# An antibody Fv against the killer suppression protein HigA

The binder covers a patch of helix and loop on the killer suppression protein HigA from Mycobacteriaceae, where hydrophobic side chains lie among charged ones.

Target sequence: MARLTASARVMQRDLGALRARKLAVRLAALRAVDFAVDLLPLPGRWHVLAGNWKGHMSADLDHPYRLLVRPREPAPLTGDGGIDWTATTAMTVVGIVDTH

Starting Fv: VH: QVQLQQSDAELVKPGASVKISCKASGYTLAEYFMHWAKQKPEQGLEWIGYILLAIGFIKYNEKFKGKATLTADKSSSTAYMQLNSLTSEDSAVYFCKRGSLIHWGQGTTLTVSS VL: DIQMTQSPASLSVSVGETVTITCRASENIGRYLAWYQQKQGKSPQLLVYAVSYLADGVPSRFSGSGSGTQYSLKINSLQSEDFGSYYCQHNLSLPPTFGGGTRLEIK

Computed backbone of the complex, before any changes:
């Protein structure tokens, strides 16, 4: 178990470093855009989520993890009550999740 | 206060190249998209491309690939657009613009004349 | 590329009149539409984003509307500072493209 523990710790540091680097790129994109919709064409497969994550966007980190974000309240809404991503100017980082 | 100060008007011959500068102040240039646009008096505005220096991301309008090259220098807080193989069709006013919001440079007039 | 067709190309009007400028997209652009104002010799300035949201500092006499492929900018009770050129732009996809512009001139 000593060797496995050390190897696991090394792998976690390497996975943590890759995740940290990808996270920094995603956070730079969030700072750079004026509207949430402008994230969609950027690197990291930014996309709007459905189902249990309705009202959120995600971007890829190191597989299988994703960065999860949503509009800062109050969110601009369309006429049908969905989020208006074209008018959303502020985002909240929810966390890092495995959304599959 | 955000300001974008562009380089002076240029008069150049066909076949030459030109490098237009856009000096940013009041914010960190590397953290925001810098867009470039072309405006001809009778043809309106065309988007050339954008650069985000913080992540090394550049995109061009296909119409301007090979014509325009976008760069930026963090230490001088200046974005650049180089236009190559100039023809009379390149005569226009060129703007830099921070993001999709309100901050435009004052424009740089390029005249390509034989 | 998505083409933006703007009309009229020019319009001669008096202070106090109400003006409507229209913009048609060659395909459905949803809410990915902005309006810019450009005064002579100046750079364009954002007026409206997401069809109907006024940019900071834009007077309430300006309003945007539309959906799908048809959009309008309305200026109620024109002021002398409103004369200039107006452009629509889509930002649904790359490249974002602009309408041909509308020159609004004093009668």
């Amino acid at each position: 178990m000593a060797r496995l523990t050390a190897s696991a710790r090394v792998m976690q540091r390497d996975l943590g470093a890759l995740r940290a680097r990808k996270l920094a790129v995603r956070l730079a994109a969030l700072r750079a855009v004026d509207f949430a919709v402008d994230l969609l064409p950027l690197p990291g497969r930014w996309h709007v989520l459905a189902g249990n994550w309705k009202g959120h966007m995600s971007a890829d980190l190191d597989h299988p993890y994703r960065l999860l974000v949503r509009p800062r309240e109050p969110a601009p809404l369309t006429g049908d009550g969905g989020i208006d991503w074209t008018a959303t100017t502020a985002m909240t980082v929810v966390g890092i999740v495995d959304t599959h | 206060q955000v300001q974008l100060q562009q380089s002076d008007a240029e008069l150049v011959k066909p076949g030459a190249s030109v490098k237009i500068s856009c000096k940013a102040s009041g914010y960190t240039l590397a953290e925001y998209f810098m867009h470039w646009a072309k405006q001809k008096p009778e043809q309106g505005l065309e988007w050339i491309g954008y650069i985000l220096l913080a992540i090394g991301f550049i995109k061009y309008n296909e119409k301007f690939k090979g014509k325009a090259t976008l760069t930026a220098d963090k230490s001088s807080s200046t974005a650049y657009m180089q236009l190559n193989s100039l023809t009379s069709e390149d005569s226009a006013v060129y703007f830099c613009k921070r993001g999709s919001l309100i901050h435009w440079g004052q424009g740089t007039t390029l005249t390509v004349s034989s | 590329d998505i083409q933006m067709t703007q009309s009229p190309a020019s319009l001669s009007v008096s202070v106090g009149e109400t003006v409507t400028i229209t913009c048609r997209a060659s395909e459905n652009i949803g809410r990915y539409l902005a309006w810019y104002q450009q005064k002579q010799g100046k750079s364009p300035q954002l007026l409206v984003y997401a069809v109907s949201y006024l940019a900071d500092g834009v007077p309430s006499r300006f309003s945007g509307s539309g959906s799908g492929t048809q959009y309008s900018l309305k200026i109620n009770s024109l002021q002398s500072e409103d004369f200039g050129s107006y452009y629509c732009q889509h930002n649904l996809s790359l490249p974002p493209t602009f309408g041909g512009g509308t020159r609004l001139e004093i009668k």

Numbering runs sequentially along each chain and follows no antibody scheme. At the start, the heavy chain covers target Val25, Ala32, Asp34, Leu42 and Pro43, the light chain covers target Val37, Asp84, Thr86 and Ala87, and the two meet at target Phe35. All structures and outcomes here are computed predictions, untested by experiment. Each mutant is made from, and compared with, the best design so far, called the parent sequence.

## The CDR2 loops and neighbouring side chains

The heavy Leu52Ala/light Tyr53Arg mutant is expected to bind less tightly than the parent sequence. Light Arg53 keeps the tyrosine's contact with target Ala87, adding a salt bridge to target Asp84 and a hydrogen bond to the backbone of target Leu77. However, heavy Ala52 no longer reaches target Ala32, and heavy Phe57 loses target Leu42. The lost packing may outweigh the polar gains.

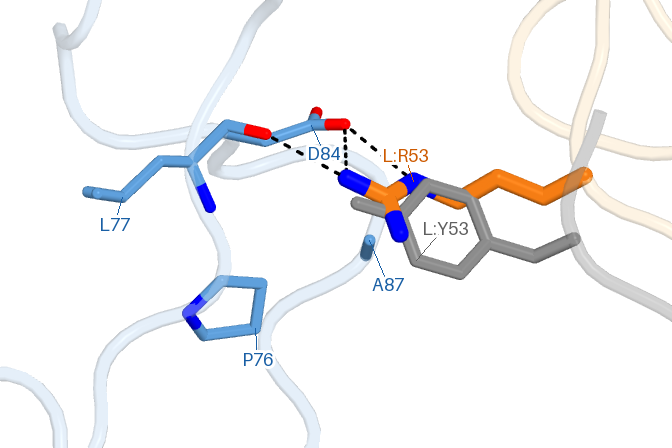
Light Tyr53Arg near target Leu77, Asp84 and Ala87, with the old side chain gray, the new one orange and target residues blue. Each close-up shows one of several predicted models, with close polar atoms joined by dashes; the description keeps to bonds found in a majority of the models.

Binding-wise, heavy Glu31Asp/light Tyr49Arg is predicted to be severely impaired. In the parent, heavy Glu31 only grazes the target, while light Tyr49, a framework residue, rests against target Phe35 and Ala87. The mutant cannot be placed reliably, perhaps because it puts a charge against that nonpolar surface.

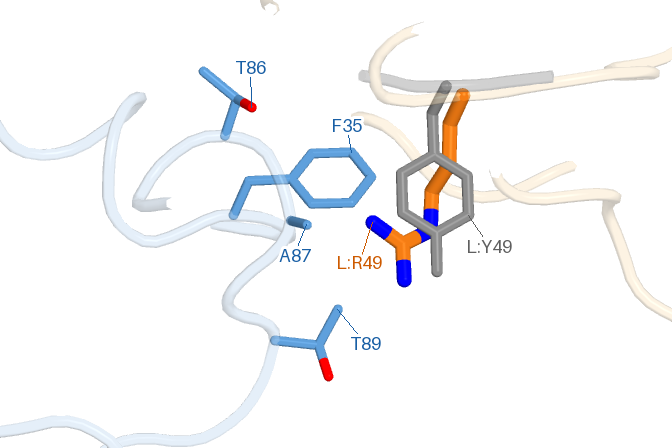
Light Tyr49Arg, overlaid on the parent's pose beside target Phe35 and Ala87.

Following heavy Phe57Leu/light Arg31Lys, the Fv is expected to bind far less tightly, and its position becomes uncertain. The parent's heavy Phe57 covers target Leu42 and Pro43, and its light Arg31 pairs with target Asp84. The changes preserve hydrophobicity and charge, which suggests that shape or reach matters at one or both sites.

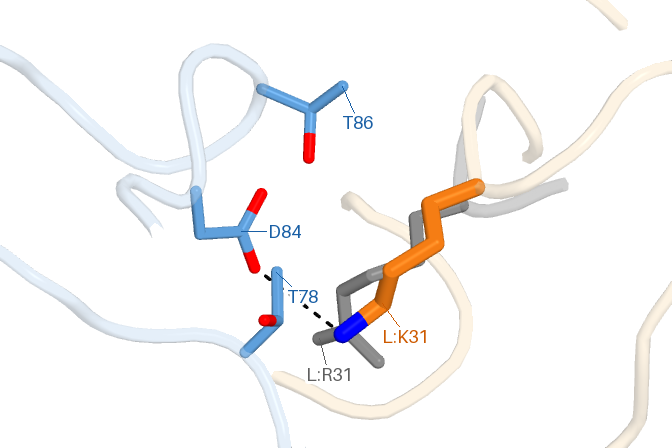
Light Arg31Lys with target Thr78, Asp84 and Thr86.

With heavy Ile55Val/heavy Ser100Leu, the modelled hold on the target is much weaker, and no dependable pose emerges. Heavy Ile55 normally touches target Val25, while heavy Ser100 in CDR-H3 hydrogen-bonds to target Asp34 through both backbone and side chain. Leucine has no hydroxyl and may crowd the carboxylate.

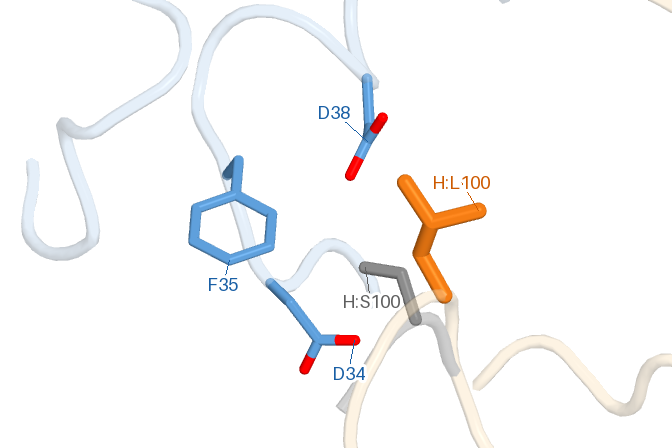
Heavy Ser100Leu, overlaid on the parent's pose beside target Asp34, Phe35 and Asp38.

The heavy Phe57His/light Tyr53Pro mutant should, by prediction, bind far less tightly than the parent sequence. Histidine puts a more polar ring where the parent meets target Leu42 and Pro43. Proline removes the ring lying on target Ala87 and may distort CDR-L2. Without a reliable complex, both explanations are tentative.

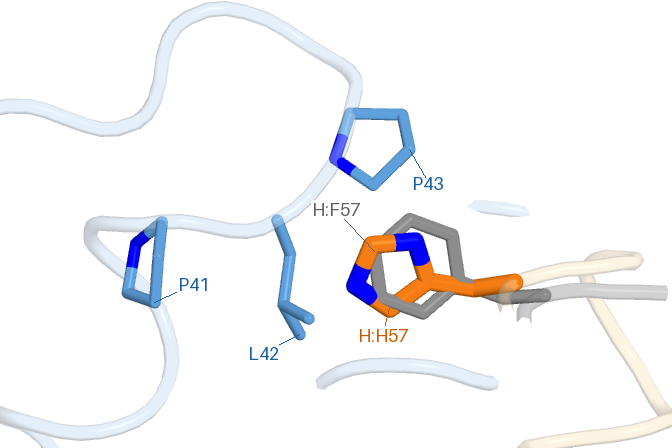
Heavy Phe57His with target Pro41, Leu42 and Pro43.

## The CDR1 loops and the surface around target Phe35

For heavy Glu31Asp/light Tyr32Asn, predicted binding is improved. Heavy Asp31 settles against target Arg31, an oppositely charged residue that the glutamate only brushes. Light Asn32 gives up most of the tyrosine's contact with target Val37 and Thr86, so that ring appears dispensable. Heavy Ser100 also gains packing against target Asp34. Both changes enter the parent sequence, with their separate contributions unresolved.

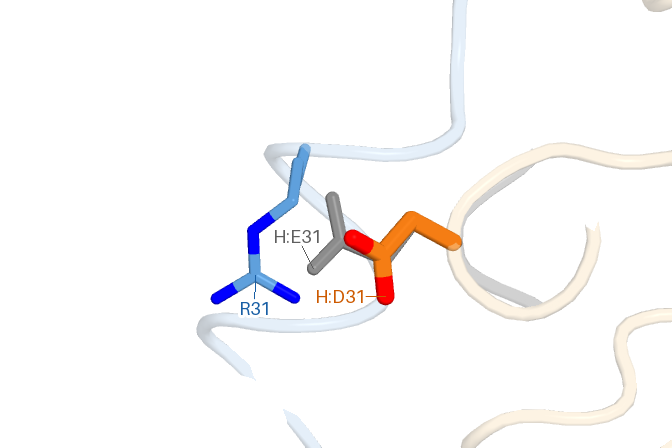
Heavy Glu31Asp beside target Arg31.

Following light Tyr49Ile/light Ala50Phe, computed binding falls sharply and the Fv has no trustworthy placement. In the parent, light Tyr49 lies on target Phe35 and Ala87, and light Ala50 fits against target Thr86 and Ala87. Moving the aromatic bulk along by a residue may open a gap at one site and overfill the other.

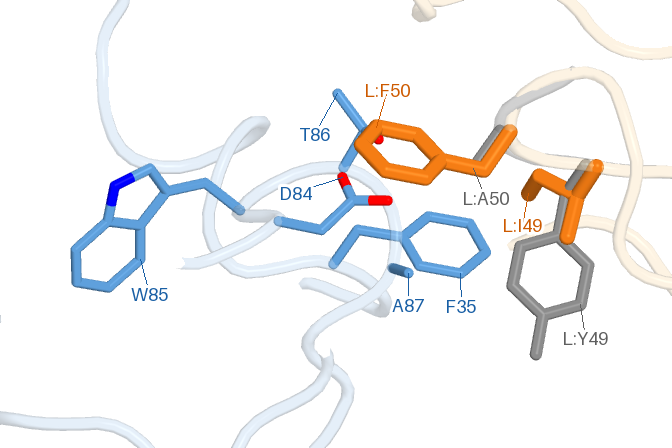
Light Tyr49Ile/light Ala50Phe, overlaid on the parent's pose beside target Phe35, Thr86 and Ala87.

With heavy Leu101Val/heavy Ile102Lys, the binder is predicted to hold the target more firmly. Heavy Leu101 in the current parent packs only against target Asp34, whereas valine also meets target Phe35, so the compact, branched side chain may fit better. Heavy position 102 makes no lasting target contact before or after, though an indirect contribution is possible. Both changes are carried forward.

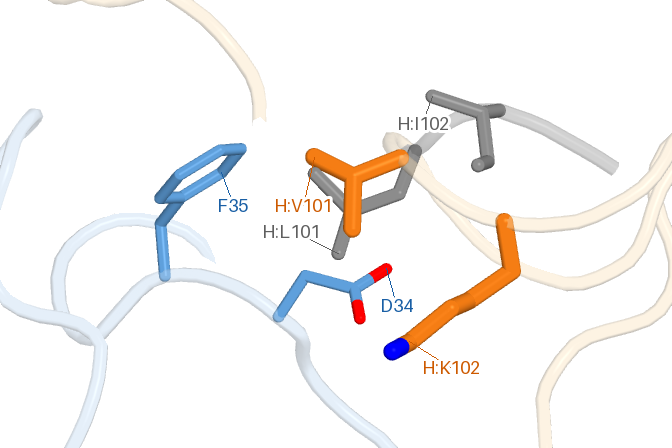
Heavy Leu101Val/heavy Ile102Lys with target Asp34 and Phe35.

## Around target Ala32 and Ala87

The heavy Leu52Ser/light Tyr53Lys mutant is expected to bind less tightly than the parent sequence. Light Lys53 keeps the contact with target Ala87 but forms no salt bridge. Heavy Ser52 loses target Ala32, heavy Phe57 loses target Leu42, and heavy Ile55 picks up target Ala28 and Ala29. The same pattern accompanies alanine at heavy position 52, suggesting that leucine helps seat CDR-H2.

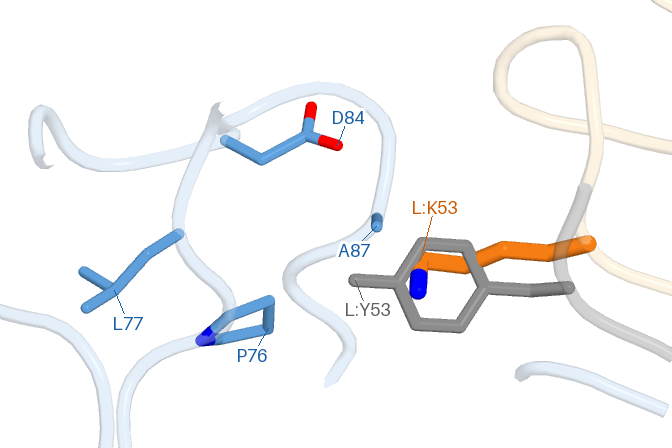
Light Tyr53Lys with target Leu77, Asp84 and Ala87.

In binding terms, light Tyr49Lys/light Tyr53Leu is modelled as greatly impaired, with no well-defined complex. The changes remove the rings that meet target Ala87, one of which also covers target Phe35. Flexible, charged lysine is probably a poor substitute for a flat aromatic face.

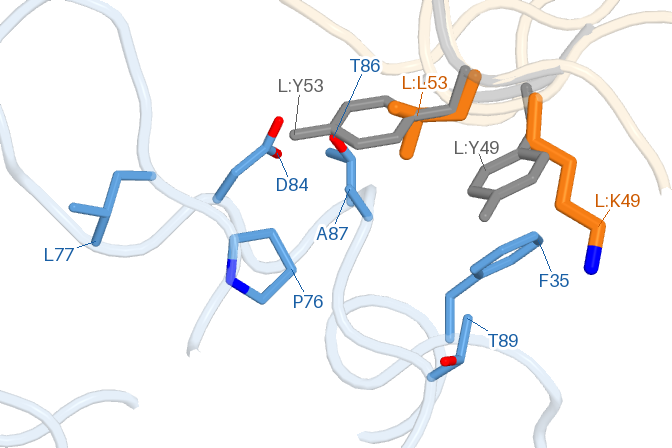
Light Tyr49Lys/light Tyr53Leu, overlaid on the parent's pose beside target Phe35, Leu77 and Ala87.

Following heavy Leu52Phe/light Tyr49Leu, the Fv is predicted to bind much less tightly and cannot be positioned with confidence. Phenylalanine may be too bulky against target Ala32. Light Leu49 is hydrophobic, but may not reproduce the tyrosine's fit over target Phe35 and Ala87.

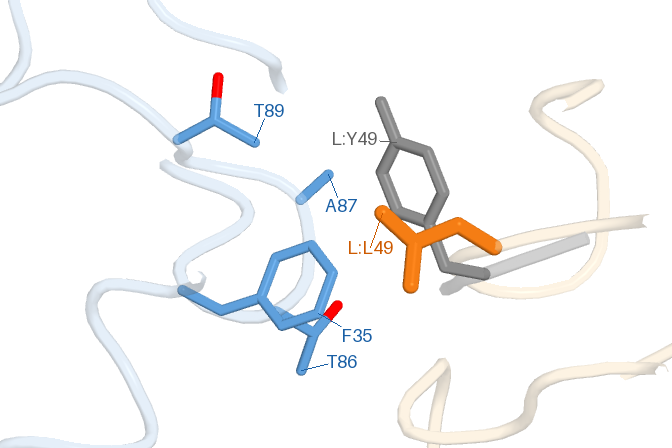
Light Tyr49Leu, overlaid on the parent's pose beside target Phe35 and Ala87.

## The charged residues and their surroundings

With heavy Gly99Ala/light Arg31Lys, the computed grip is far weaker and the pose is unresolved. Heavy Gly99 just brushes target Asp34, and an added methyl group could disturb CDR-H3. Light Arg31 lies along target Asp84 and Thr86, forming a salt bridge with the aspartate. Lysine here has now fared badly alongside different partners, which casts suspicion on it without isolating it.

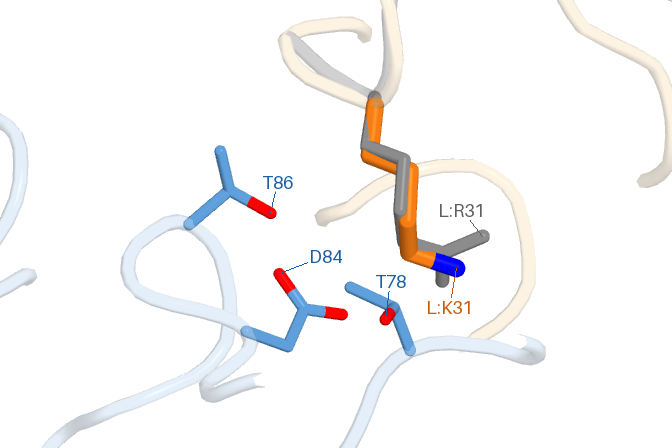
Light Arg31Lys beside target Thr78, Asp84 and Thr86.

The heavy Asp31Tyr/light Asn32Glu mutant is expected to bind far less tightly than the parent sequence. Heavy Tyr31 still touches target Arg31 but lacks the complementary charge. Light Glu32 regains packing on target Val37 and Thr86, and light Asn91 gains a hydrogen bond to target Asp38. However, the glutamate also sits close to that aspartate, and unfavourable electrostatics plausibly outweigh the added contacts.

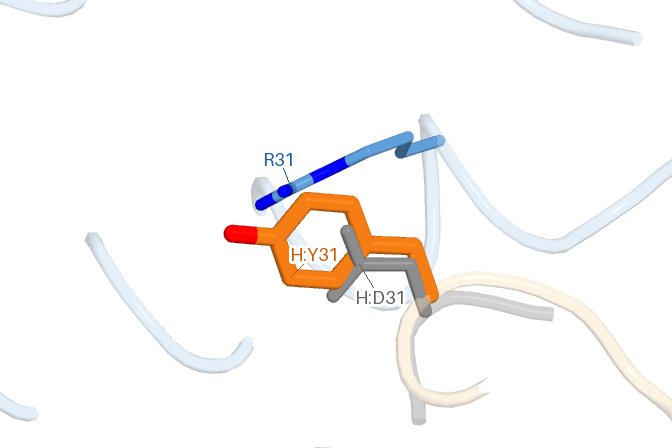
Heavy Asp31Tyr beside target Arg31.

Binding-wise, heavy Leu52Pro/light Tyr49Arg is predicted to be badly impaired. The parent residues pack against target Ala32 and against target Phe35 and Ala87, respectively, and the mutant offers no reliable structure for comparison. Proline may strain CDR-H2, while arginine again replaces a ring on a nonpolar patch.

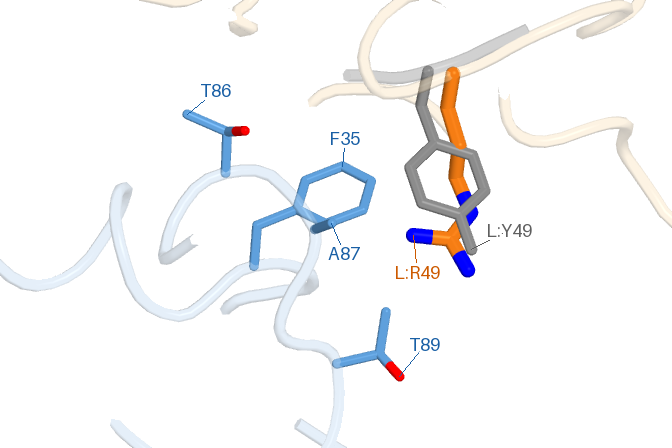
Light Tyr49Arg, superimposed on the parent's pose near target Phe35, Thr86 and Ala87.

Following heavy Phe57Leu/light Tyr53Arg, the binder is expected to bind more tightly. Light Arg53 retains target Ala87 and again adds a salt bridge to target Asp84 and a hydrogen bond to the backbone of target Leu77. Heavy Leu57 keeps target Pro43 but loses Leu42, and light Ala50 loses target Ala87. The polar gains may prevail here because heavy Leu52 is intact. Both changes join the parent sequence, although each appears earlier in a losing pair.

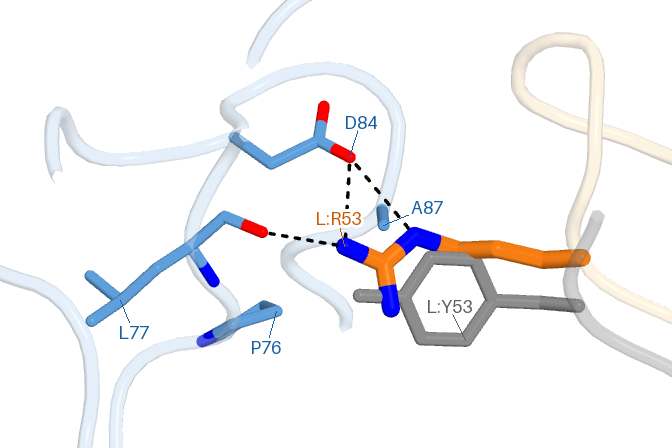
Light Tyr53Arg with target Pro76, Leu77, Asp84 and Ala87.

## CDR-H3 and the adjoining light chain

With heavy Gly99Ser/light Ala50Arg, the modelled hold is much less firm. Heavy Ser99, like glycine, hardly meets the target. Light Arg50 keeps target Thr86, hydrogen-bonds to its backbone, reaches target Phe35 and forms a salt bridge with target Asp38. Yet packing is lost between heavy Tyr32 and target Ala32, heavy Val101 and target Phe35, and light Arg31 and target Asp84. The larger side chains may displace their neighbours.

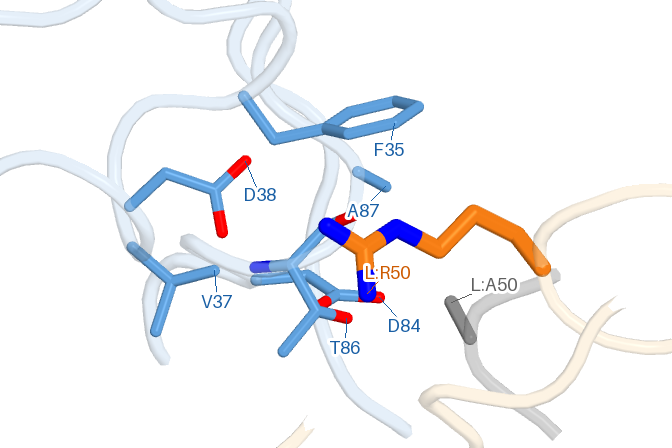
Light Ala50Arg with target Phe35, Asp38 and Thr86.

The heavy Asp31Glu/light Tyr49Asp mutant is predicted to bind far less tightly than the parent sequence, with no credible pose. Heavy Asp31 now forms a salt bridge with target Arg31 in the parent, and a longer side chain may upset that geometry. Light Asp49 puts a short acid in place of the ring on target Phe35 and Ala87, probably the greater cost.

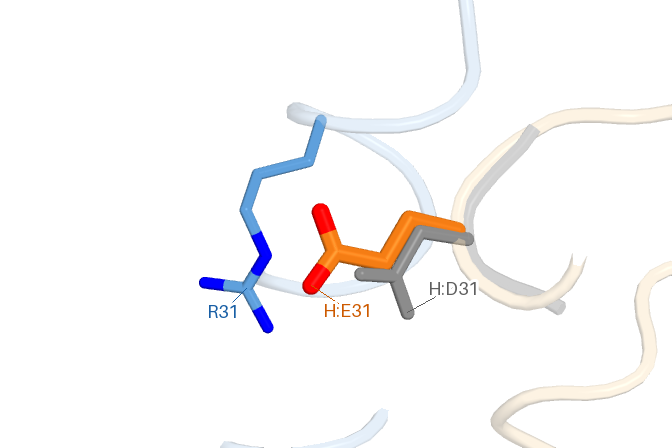
Heavy Asp31Glu beside target Arg31.

For heavy Ser100Lys/light Arg53Val, computed binding is impaired. Heavy Lys100 keeps the backbone hydrogen bond to target Asp34 and gains one to the backbone of target Val33, but the serine's side-chain bond is gone. Light Val53 loses the links to target Leu77 and Asp84 and only grazes Ala87. Heavy Tyr32 and Val101 also lose target Ala32 and Phe35, respectively, so either change could contribute.

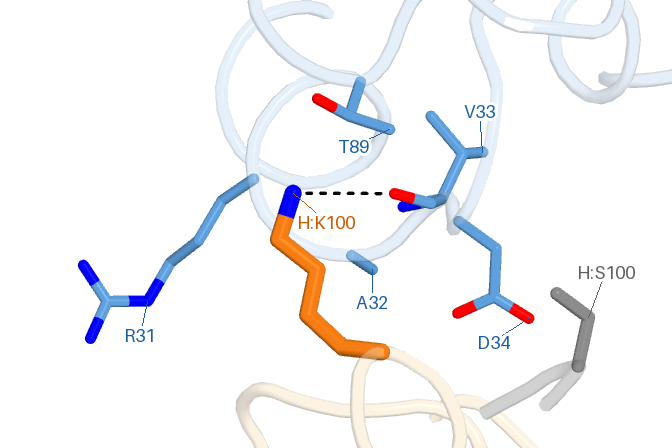
Heavy Ser100Lys near target Val33 and Asp34, with the parent overlaid on the mutant's pose.

## The whole interface

The best design carries heavy Glu31Asp/Phe57Leu/Leu101Val/Ile102Lys and light Tyr32Asn/Tyr53Arg. It is predicted to bind far better than the starting Fv, and its interface is modelled with confidence.

Final Fv: VH: QVQLQQSDAELVKPGASVKISCKASGYTLADYFMHWAKQKPEQGLEWIGYILLAIGLIKYNEKFKGKATLTADKSSSTAYMQLNSLTSEDSAVYFCKRGSVKHWGQGTTLTVSS VL: DIQMTQSPASLSVSVGETVTITCRASENIGRNLAWYQQKQGKSPQLLVYAVSRLADGVPSRFSGSGSGTQYSLKINSLQSEDFGSYYCQHNLSLPPTFGGGTRLEIK

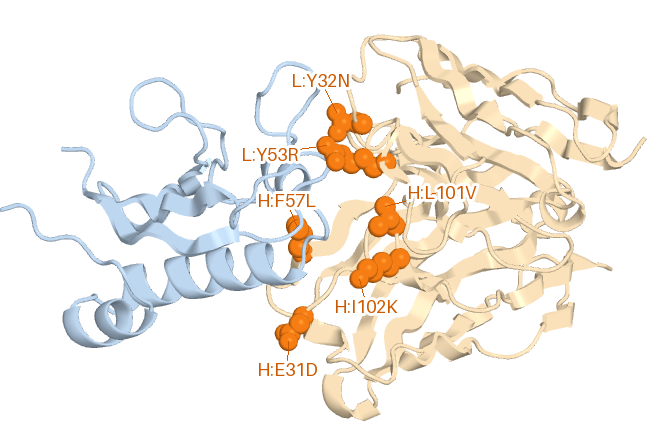
The final complex, with the target pale blue, the binder pale orange and side chains that differ from the start as orange spheres.

Because every mutant pairs changes, preferences at single positions remain inferences. Around target Phe35, the predictions favour a close nonpolar fit from aromatic light Tyr49 and compact heavy Val101, with small residues at light 50 and heavy 99. Target Ala32 is covered by heavy Tyr32, Phe33 and Leu52, while hydrophobic residues at heavy 55 and 57 meet target Val25 and Pro43.

Around this core, they favour matched polar partners: a short acid at heavy 31 for target Arg31, serine at heavy 100 for target Asp34, and arginines at light 31 and 53 for target Asp84. They argue against replacing light Tyr49 or heavy Leu52, exchanging light Arg31 for lysine, or placing an acid at light 32 near target Asp38. They also disfavour added bulk that wins new contacts at the expense of the existing packing on target Ala32 and Phe35.